User: The target is a thiamine-binding protein domain-containing protein from Bacteroidota, and the sequence shown may be one domain of it. The binder is an antibody Fv, with one heavy and one light variable domain. Residues are numbered sequentially along each chain.
Target sequence: MEKQVTAEMSFFPVQTGDYKSEINKAIEIIRGFNLEYKIGLLSTTVRGDQTLIFKMVYKVFSSMDEQCKFVLSVKYSNLPL
Starting sequences, heavy then light: VH: QVQLVQSGAEVKKPGSSVKVSCKASGGTFRRSFFSWVRQAPGQGLEWMGWINFKYRVTNYAQKFQGRVIITADESSNTAYMELNSLKSEDTAVYYCAKGDLPSGPDEEFGTPSIPGIWGQGTMVTVSS VL: DIVLTQTPLSLPVSLGDQASISCRSSQSVLGMDGEYYLHWYLQKPGQSPKLLIYKVSNRESGVPDRFSGSGSGTDFTLKISRVEAEDLGVYFCSQVTRNARETFGAGTKLELK

Predicted structure:
Amino acid sequence: MEKQVTAEMSFFPVQTGDYKSEINKAIEIIRGFNLEYKIGLLSTTVRGDQTLIFKMVYKVFSSMDEQCKFVLSVKYSNLPL
Amino acid sequence: QVQLVQSGAEVKKPGSSVKVSCKASGGTFRRSFFSWVRQAPGQGLEWMGWINFKYRVTNYAQKFQGRVIITADESSNTAYMELNSLKSEDTAVYYCAKGDLPSGPDEEFGTPSIPGIWGQGTMVTVSS
Amino acid sequence: DIVLTQTPLSLPVSLGDQASISCRSSQSVLGMDGEYYLHWYLQKPGQSPKLLIYKVSNRESGVPDRFSGSGSGTDFTLKISRVEAEDLGVYFCSQVTRNARETFGAGTKLELK
């Protein structure tokens, strides 16, 4: 049985002069998981299968770790939207 | 124009494996999802899985988990589907299909991609 | 997975008839943007499926306006106002929503009487 998870993600690049470029890279990784998402002013909400959600968060962290210093904040919920 | 050209028909014995290729041309594929869908003779369409071309993220239908491997080679713009431990019920036409990121005119929202471009299909026959 | 139930499975018509095909989903196909993510494909004999209508009512480029889609909730309809010979084939509804897993209806064969 598939389990649905919602993740609210905030990606904060630090120690960079081009923070928008780093945010856009993180968003493009999120888009690569074929999930539903909404890009908000302060965070991006992603909804989908539990396994894909956790794979996506891991991929964002691991890929961006090679690009810049950052803080990644994630809230997970199993509540229906 | 974007085109998807698949490898030719194959005849296989039960227990063997098949690897079908799907070469993409005529566009950009960085933001593309490639799906594999099969159709047994006289039957409907059955989704097998997808791969994101750039990041090689995969998602497989539960029925094929453990038997299917979907890969991509960005340098040749080619996606591959390998199905192992073939049985006679795996006889089907195998299609690849391409979808882009599902964001519409409003990029605030995204949803799973909608395959709009399909390959010609590859007949795989499994017989003893 | 979301089950899509198409009716009828076979639809005999005469050229010029209006045709109507139903697709019912076992669960909501409503996306986060408030749109329903239910799509229609046509597979002509010997050909690959071709996307006709996406997100209920949006015609893909090159699709004639005699094709229209409608519906909400879990019930969706594809209509052809005047069937032409090139419209014959098998129509599939499909969805890819929350789990990123695509499912298809069983298909409706549009064929001459």
């Amino acid at each position: 049985m598939e389990k649905q998870v919602t993740a609210e993600m905030s990606f904060f690049p630090v120690q960079t002069g081009d923070y928008k470029s780093e945010i856009n890279k993180a968003i493009e990784i999120i888009r690569g998981f074929n999930l539903e998402y909404k890009i908000g002013l302060l965070s991006t909400t992603v909804r989908g299968d539990q396994t894909l959600i956790f794979k996506m968060v891991y991929k964002v962290f691991s890929s961006m770790d090679e690009q810049c210093k950052f803080v990644l904040s994630v809230k997970y919920s199993n509540l229906p939207l | 124009q974007v085109q998807l050209v698949q490898s030719g028909a194959e005849v296989k014995k039960p227990g063997s494996s098949v690897k079908v290729s799907c070469k993409a041309s005529g566009g950009t594929f960085r933001r593309s999802f490639f799906s594999w869908v099969r159709q047994a003779p006289g039957q409907g369409l059955e989704w097998m899985g997808w791969i994101n071309f750039k990041y090689r993220v995969t998602n497989y239908a539960q029925k094929f988990q453990g038997r299917v491997i979907i890969t991509a080679d960005e340098s040749s713009n080619t996606a591959y589907m390998e199905l192992n431990s073939l049985k006679s019920e795996d006889t089907a036409v195998y299609y690849c299909a391409k979808g882009d990121l599902p964001s519409g005119p409003d990029e605030e929202f995204g949803t799973p991609s909608i395959p709009g471009i399909w390959g010609q299909g590859t007949m795989v026959t499994v017989s003893s | 997975d979301i089950v899509l139930t198409q009716t009828p499975l076979s639809l005999p018509v005469s050229l010029g008839d209006q045709a109507s095909i139903s697709c019912r989903s076992s669960q909501s196909v409503l996306g986060m943007d408030g749109e329903y993510y239910l799509h229609w494909y046509l597979q002509k004999p010997g050909q690959s499926p071709k996307l006709l209508i996406y997100k209920v009512s949006n015609r893909e480029s090159g699709v004639p306006d005699r094709f229209s889609g409608s519906g909400s909730g879990t019930d969706f309809t594809l209509k052809i106002s005047r069937v032409e010979a090139e419209d014959l084939g098998v129509y599939f509804c499909s969805q890819v929503t929350r789990n990123a897993r695509e499912t298809f209806g069983a298909g409706t064969k549009l064929e001459l009487k």
Which part of the target does the antibody face?

Advisor: It faces a mixed surface. The heavy chain lies mainly over the helical stretch from Glu28 to Phe33, the loop residues Asn34 and Leu35, and the strand from Tyr37 to Ile39. The light chain covers Glu2, Gln4, Glu36, Arg47 and Asp49. Charges of both signs sit close to nonpolar residues such as Ile29 and Leu52. All the structures here, and every effect on binding described, come from a structure prediction model, not from a laboratory test.

User: Take the first candidate: heavy Phe33Pro + light Met32Phe. What happens?

Advisor: Heavy Phe33, in CDR-H1, touches the target's Gly32, Phe33 and Asn34. Light Met32, in CDR-L1, lies against Glu36, Tyr37, Thr45 and Arg47, and its backbone hydrogen-bonds to Glu36. The pair is predicted to be tolerated, with no real change, so the parent sequence stays as it is. Pro33 keeps only Asn34, while light Phe32 keeps all its neighbors and adds Lys38. Perhaps the broader aromatic contact offsets the smaller one, though the pair can't be separated.

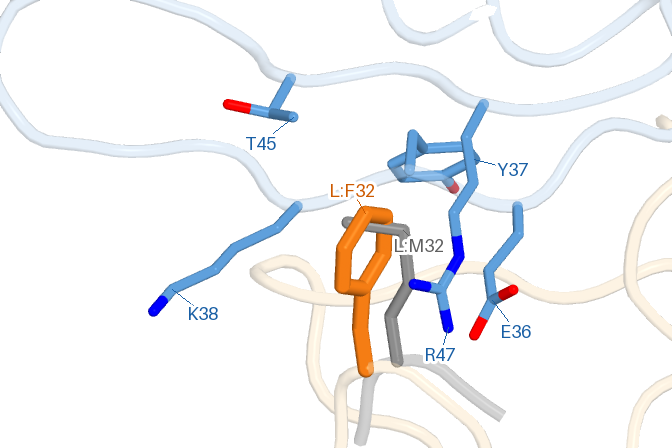
Light Met32Phe, with the old side chain in gray, the new one in orange and target residues Glu36, Tyr37, Lys38, Thr45 and Arg47 in blue. Each close-up shows one of several predicted models, with close polar atoms joined by dashes; the text goes by what most predictions agree on, which may be fewer bonds.

User: Next, heavy Asn52Asp + heavy Glu107Gln + light Gly31Pro.

Advisor: Heavy Asn52, in CDR-H2, rests on Gly32. Heavy Glu107, in CDR-H3, is only loosely near Arg31, Tyr37 and Ile39, and light Gly31, in CDR-L1, is just as loosely near Glu36 and Arg47. Together the mutations are predicted to be damaging, with a large loss, and the parent sequence is kept. The model no longer settles on a reliable binding arrangement, so there are no new contacts to interpret and no way to say which mutation matters most.

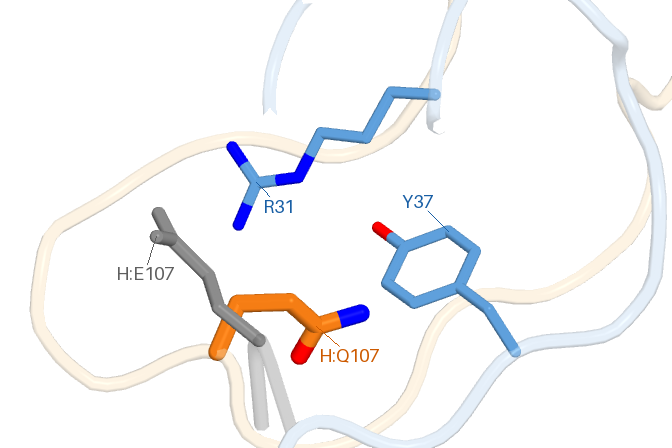
Heavy Glu107Gln, shown with target residues Arg31 and Tyr37.

User: What about heavy Glu108Gly + heavy Phe109Tyr, side by side in CDR-H3?

Advisor: Glu108 pairs backbone to backbone with Ile39, and Phe109 lies against Lys38. This candidate is expected to be a stronger binder by a clear margin, and both mutations are carried forward. Gly108 keeps the backbone pairing, which never needed the glutamate side chain. Tyr109 still covers Lys38 and now also touches and hydrogen-bonds to Glu36. The likely reason is the tyrosine's hydroxyl, which gives a polar partner to a charged residue, but the two mutations arrive together.

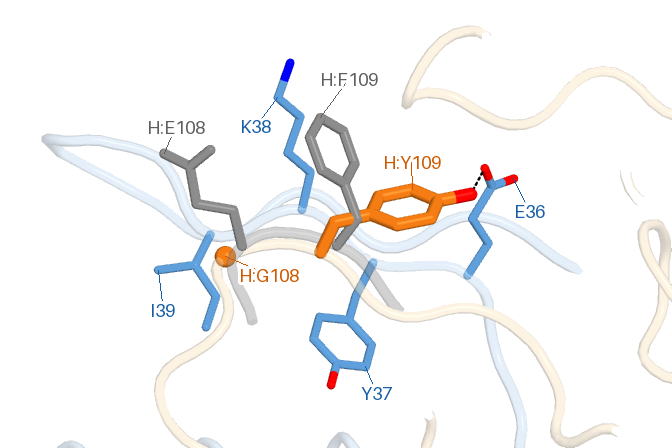
Heavy Glu108Gly and Phe109Tyr, shown with target residues Glu36, Tyr37, Lys38 and Ile39.

User: On that new parent sequence, try light Gly31Phe + light Arg101Pro.

Advisor: Light Gly31 has only slight contact with Glu36 and Arg47, whereas light Arg101, in CDR-L3, forms a salt bridge with Glu2. The model predicts a large loss, and neither mutation is kept. Phe31 does gain contact with Glu36, but Pro101 is left with little more than a graze of Glu2. Losing the pairing of opposite charges probably contributes. Heavy Phe33 also loses its contacts with the target's Gly32 and Phe33.

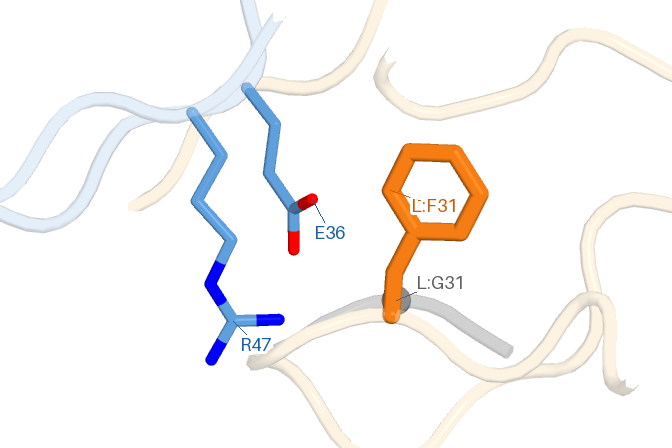
Light Gly31Phe, shown with target residues Glu36 and Arg47.

User: And light Met32Phe + light Arg101Pro?

Advisor: Met32 again bonds to Glu36 through its backbone and touches Tyr37 and Arg47, while Arg101 holds Glu2 by charge. The modelled interaction gets weaker, clearly so, and the parent sequence stands. Phe32 keeps the backbone bond and covers more of the target, including Lys38 and Thr45. Pro101 again gives up the salt bridge, which may outweigh that added coverage.

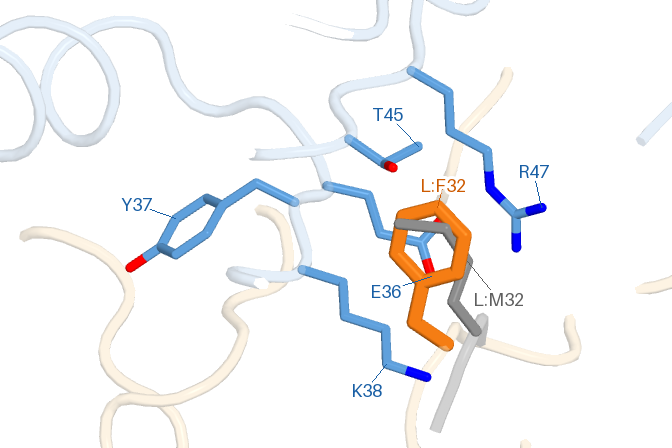
Light Met32Phe beside Arg101Pro, shown with target residues Glu36, Tyr37, Lys38, Thr45 and Arg47.

User: Now heavy Asn59Asp + heavy Pro112Ile.

Advisor: Asn59, in CDR-H2, sits at the edge of Leu52. Pro112, in CDR-H3, touches Asn34, Leu35 and Glu36. A clear loss is predicted, and the parent sequence is unchanged. Asp59 moves into fuller contact with Leu52, and Ile112 loses Leu35. One plausible cause is the poor match between a charged aspartate and a nonpolar leucine, but Ile112 could be responsible instead.

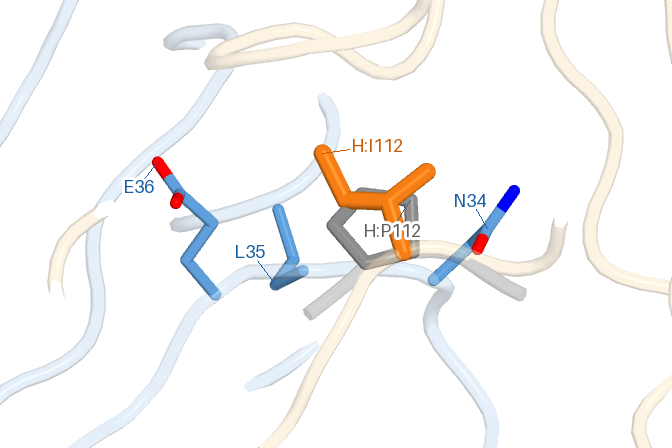
Heavy Pro112Ile, shown with target residues Asn34, Leu35 and Glu36.

User: How does heavy Gly108Gln + light Asn99Tyr do?

Advisor: Gly108 pairs with the backbone of Ile39. Light Asn99, in CDR-L3, hydrogen-bonds to Glu2 and touches Asp49. The prediction is essentially level, so the parent sequence is retained. Gln108 keeps the backbone pairing, and Tyr99 gives up the hydrogen bond but spreads over Glu2, Gln4 and Asp49. A larger contact area may simply compensate for the lost polar bond.

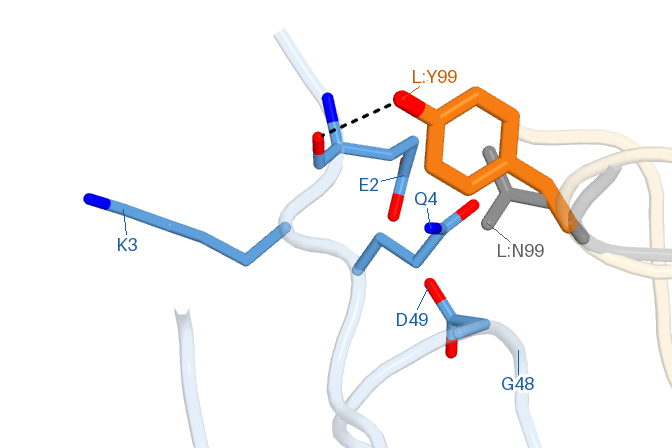
Light Asn99Tyr, shown with target residues Glu2, Lys3, Gln4, Gly48 and Asp49.

User: Then heavy Tyr109Phe + light Arg98Gln.

Advisor: Tyr109 hydrogen-bonds to Glu36 and also covers Lys38. Light Arg98, in CDR-L3, is only lightly in touch with Gln4. This candidate is expected to be a weaker binder, by a clear margin, and is set aside. Phe109 keeps Lys38 but loses Glu36 altogether, as expected for a ring without a hydroxyl. Gln98 makes several faint contacts, and its share of the loss is unknown.

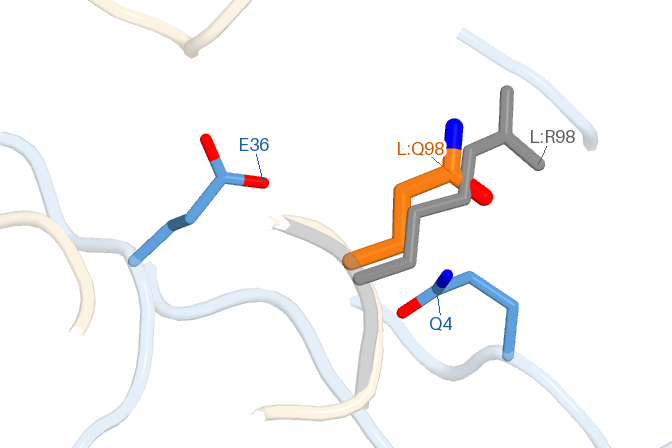
Light Arg98Gln, shown with target residues Gln4 and Glu36.

User: Three heavy-chain mutations next: Phe33Ile + Tyr55His + Gly110Leu.

Advisor: Phe33 touches the target's Gly32, Phe33 and Asn34. Tyr55, in CDR-H2, covers Ile29 and Lys59, and Gly110, in CDR-H3, pairs with the backbone of Tyr37. The combination is predicted to be damaging, with a large loss, and the parent sequence remains. Ile33 reaches only Asn34. His55 bonds to Lys59 through its backbone but no longer covers Ile29, and Leu110 keeps its pairing while touching Arg31 and Tyr37. The lost coverage by Tyr55 may matter, but three simultaneous mutations leave the cause open.

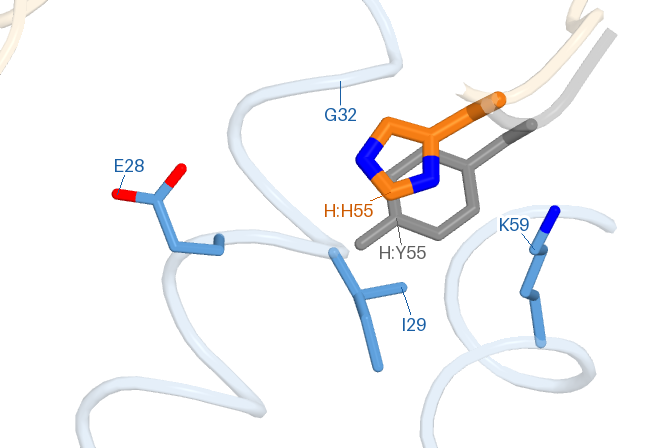
Heavy Tyr55His, shown with target residues Glu28, Ile29, Gly32 and Lys59.

User: What does heavy Ser113Leu + light Leu30Phe do?

Advisor: Heavy Ser113, in CDR-H3, bonds to Asn34 through its backbone, and light Leu30, in CDR-L1, is only marginally near Arg47. A large loss in binding is predicted, and neither mutation is adopted. At the mutated positions almost nothing changes: Leu113 keeps the backbone bond and Phe30 stays marginal. Elsewhere, heavy Phe33 loses all its listed contacts. The bulkier side chains may disturb the fit, but the contacts don't show how.

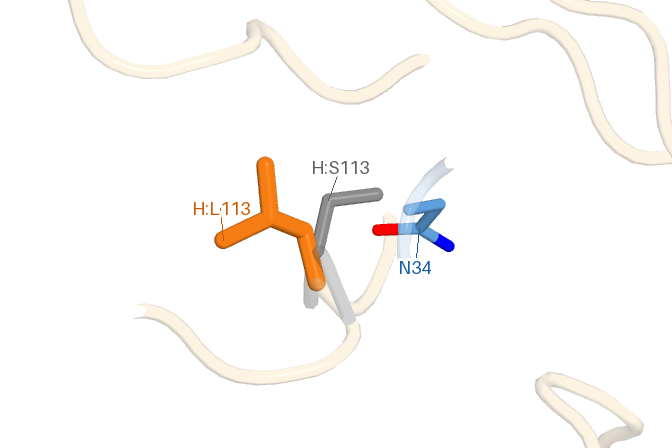
Heavy Ser113Leu, shown with target residue Asn34.

User: And heavy Tyr109Gly + light Gly31Asp?

Advisor: Tyr109 holds Glu36 and Lys38, while light Gly31 is peripheral. The modelled interaction gets clearly weaker, so the parent sequence stays. Gly109 has no ring and only brushes the strand, and Asp31 is as peripheral as the glycine was. A new salt bridge between light Asp33 and Lys38 doesn't rescue the candidate. Loss of the tyrosine side chain is the likeliest explanation.

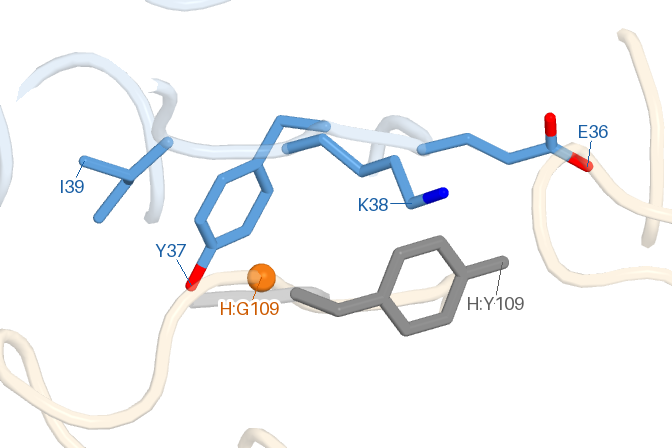
Heavy Tyr109Gly, shown with target residues Glu36, Tyr37, Lys38 and Ile39.

User: Consider heavy Arg31Asn + heavy Ser103Tyr.

Advisor: Heavy Arg31, in CDR-H1, forms a salt bridge with Glu28, and Ser103, in CDR-H3, has no lasting contact with the target. The pair is predicted to be advantageous, a clear gain, and both mutations join the parent sequence. Asn31 replaces the salt bridge with hydrogen bonds to Glu28, and Tyr103 bonds to the target's Arg31 through its backbone, not its ring. Removing a positive charge near the target's own Arg31 may help, though neither mutation is tested alone.

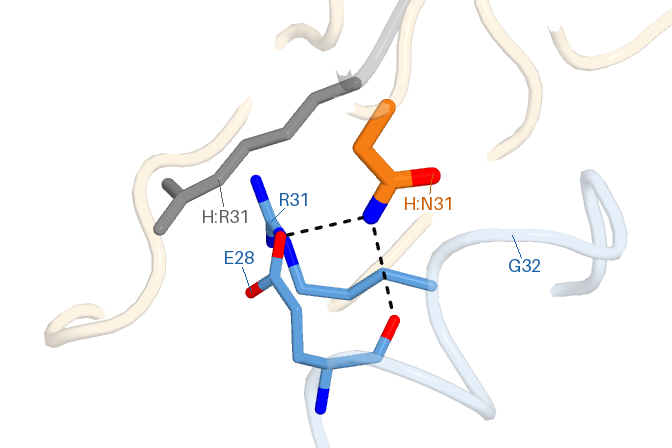
Heavy Arg31Asn, shown with target residues Glu28, Arg31 and Gly32.

User: From there, heavy Arg30Tyr + heavy Gly110Ala + heavy Thr111Asp.

Advisor: Arg30, in CDR-H1, makes no lasting contact. Gly110 pairs with the backbone of Tyr37, and Thr111, next to it in CDR-H3, lies at the margin of Asn34, Leu35 and Glu36. The model predicts a large loss, and the parent sequence is kept. Tyr30 gains contact and a hydrogen bond with Glu28, and Ala110 keeps its pairing, yet Asp111 drops away from the target. Repulsion between Asp111 and Glu36 is one possible reason, but the trio can't be untangled.

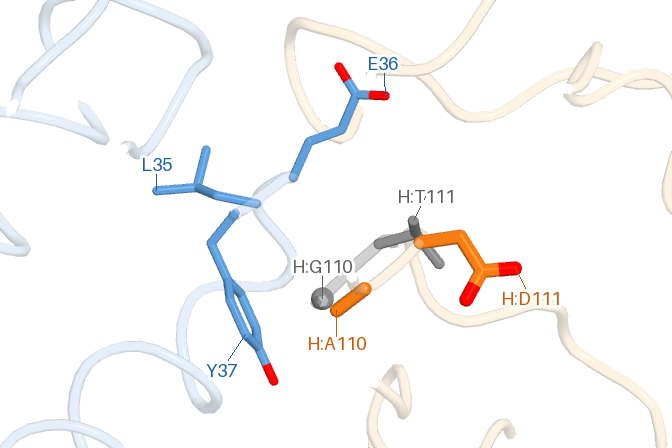
Heavy Gly110Ala and Thr111Asp, shown with target residues Leu35, Glu36 and Tyr37.

User: How about heavy Tyr55Phe + light Met32Phe + light Val96Thr?

Advisor: Tyr55 covers Ile29, Gly32 and Lys59. Light Met32 touches Glu36, Tyr37, Thr45 and Arg47, while light Val96, in CDR-L3, lies away from the target. This candidate is expected to be a stronger binder, clearly so, and all three mutations are carried forward. Phe55 keeps Ile29 and Gly32 and exchanges Lys59 for Glu28. Phe32 keeps its neighbors and its backbone bond and adds Leu81. Thr96 still makes no contact. More nonpolar aromatic surface near Ile29 and Leu81 is a plausible reason.

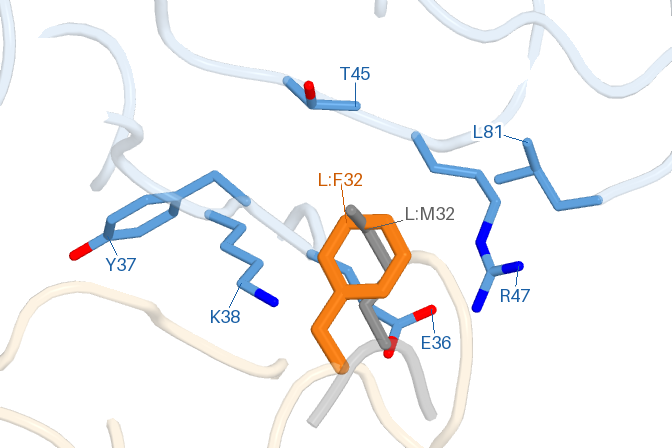
Light Met32Phe, shown with target residues Glu36, Tyr37, Lys38, Thr45, Arg47 and Leu81.

User: Now heavy Phe33Leu + heavy Gly108Arg.

Advisor: Phe33 touches the target's Gly32 and Asn34, and Gly108 pairs with the backbone of Ile39. The pair is predicted to be damaging, a large loss, and the parent sequence stands. Leu33 keeps only Asn34. Arg108 keeps the pairing and adds a side-chain hydrogen bond to the backbone of Ile39, but Leu101, Tyr103 and Gly104 all lose their contacts with the target's Arg31. That wider loss fits the result, without showing which mutation causes it.

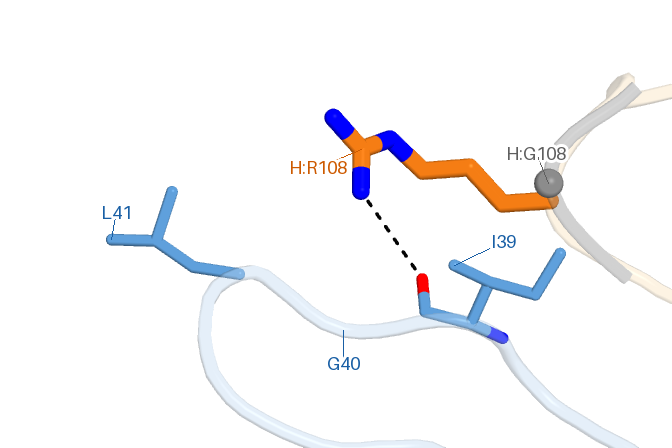
Heavy Gly108Arg, shown with target residues Ile39, Gly40 and Leu41.

User: Which design is best overall?

Advisor: It is the parent sequence carrying heavy Arg31Asn, Tyr55Phe, Ser103Tyr, Glu108Gly and Phe109Tyr, with light Met32Phe and Val96Thr. It is predicted to bind far better than the starting design, and the model is confident of its interface. Whether it binds in reality is unknown.
Final sequences, heavy then light: VH: QVQLVQSGAEVKKPGSSVKVSCKASGGTFRNSFFSWVRQAPGQGLEWMGWINFKFRVTNYAQKFQGRVIITADESSNTAYMELNSLKSEDTAVYYCAKGDLPYGPDEGYGTPSIPGIWGQGTMVTVSS VL: DIVLTQTPLSLPVSLGDQASISCRSSQSVLGFDGEYYLHWYLQKPGQSPKLLIYKVSNRESGVPDRFSGSGSGTDFTLKISRVEAEDLGVYFCSQTTRNARETFGAGTKLELK

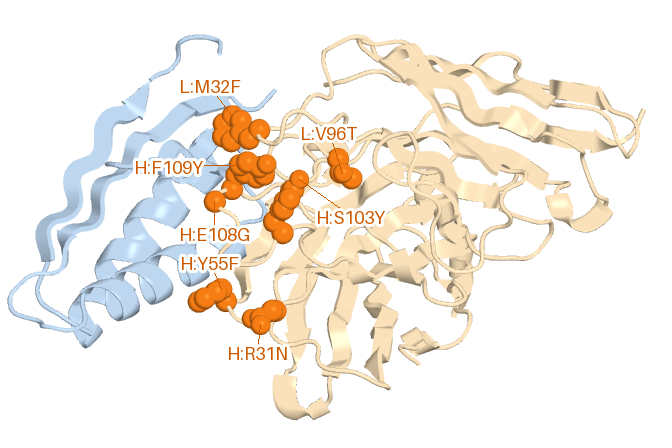
The whole final complex, with the target in pale blue, the binder in pale orange and the side chains that differ from the start as orange spheres.

User: So what does this target want from a binder?

Advisor: The predictions favor a heavy chain that keeps its CDR-H3 backbone pairing with Tyr37 and Ile39. That pairing survives every mutation modelled at heavy 108 and 110, so it isn't sufficient by itself. Glycine suits both positions: larger residues at 110 appear only in losing combinations, while at 108 glutamine is tolerated alongside another mutation and arginine appears in a poor pair.

Heavy 109 favors tyrosine, which offers a ring to Lys38 and a hydroxyl that can reach Glu36. Phenylalanine and glycine both accompany losses there, although the Glu36 bond is absent from the final model. Heavy 55 favors a flat nonpolar ring over Ile29 and Gly32, and light 32 accepts phenylalanine, whose value depends on what accompanies it. Heavy 33 looks best left aromatic, since isoleucine and leucine come with large losses, but proline is tolerated in one pair.

On the light chain, Arg101 is worth keeping as a positive partner for the target's acids: Glu2 at first, Asp49 in the final model. Both candidates that replace it with proline are predicted to lose. The predictions also advise caution about adding acids at heavy 52, 59 and 111, or bulk at heavy 113. Those warnings stay tentative, because each mutation is modelled only in company.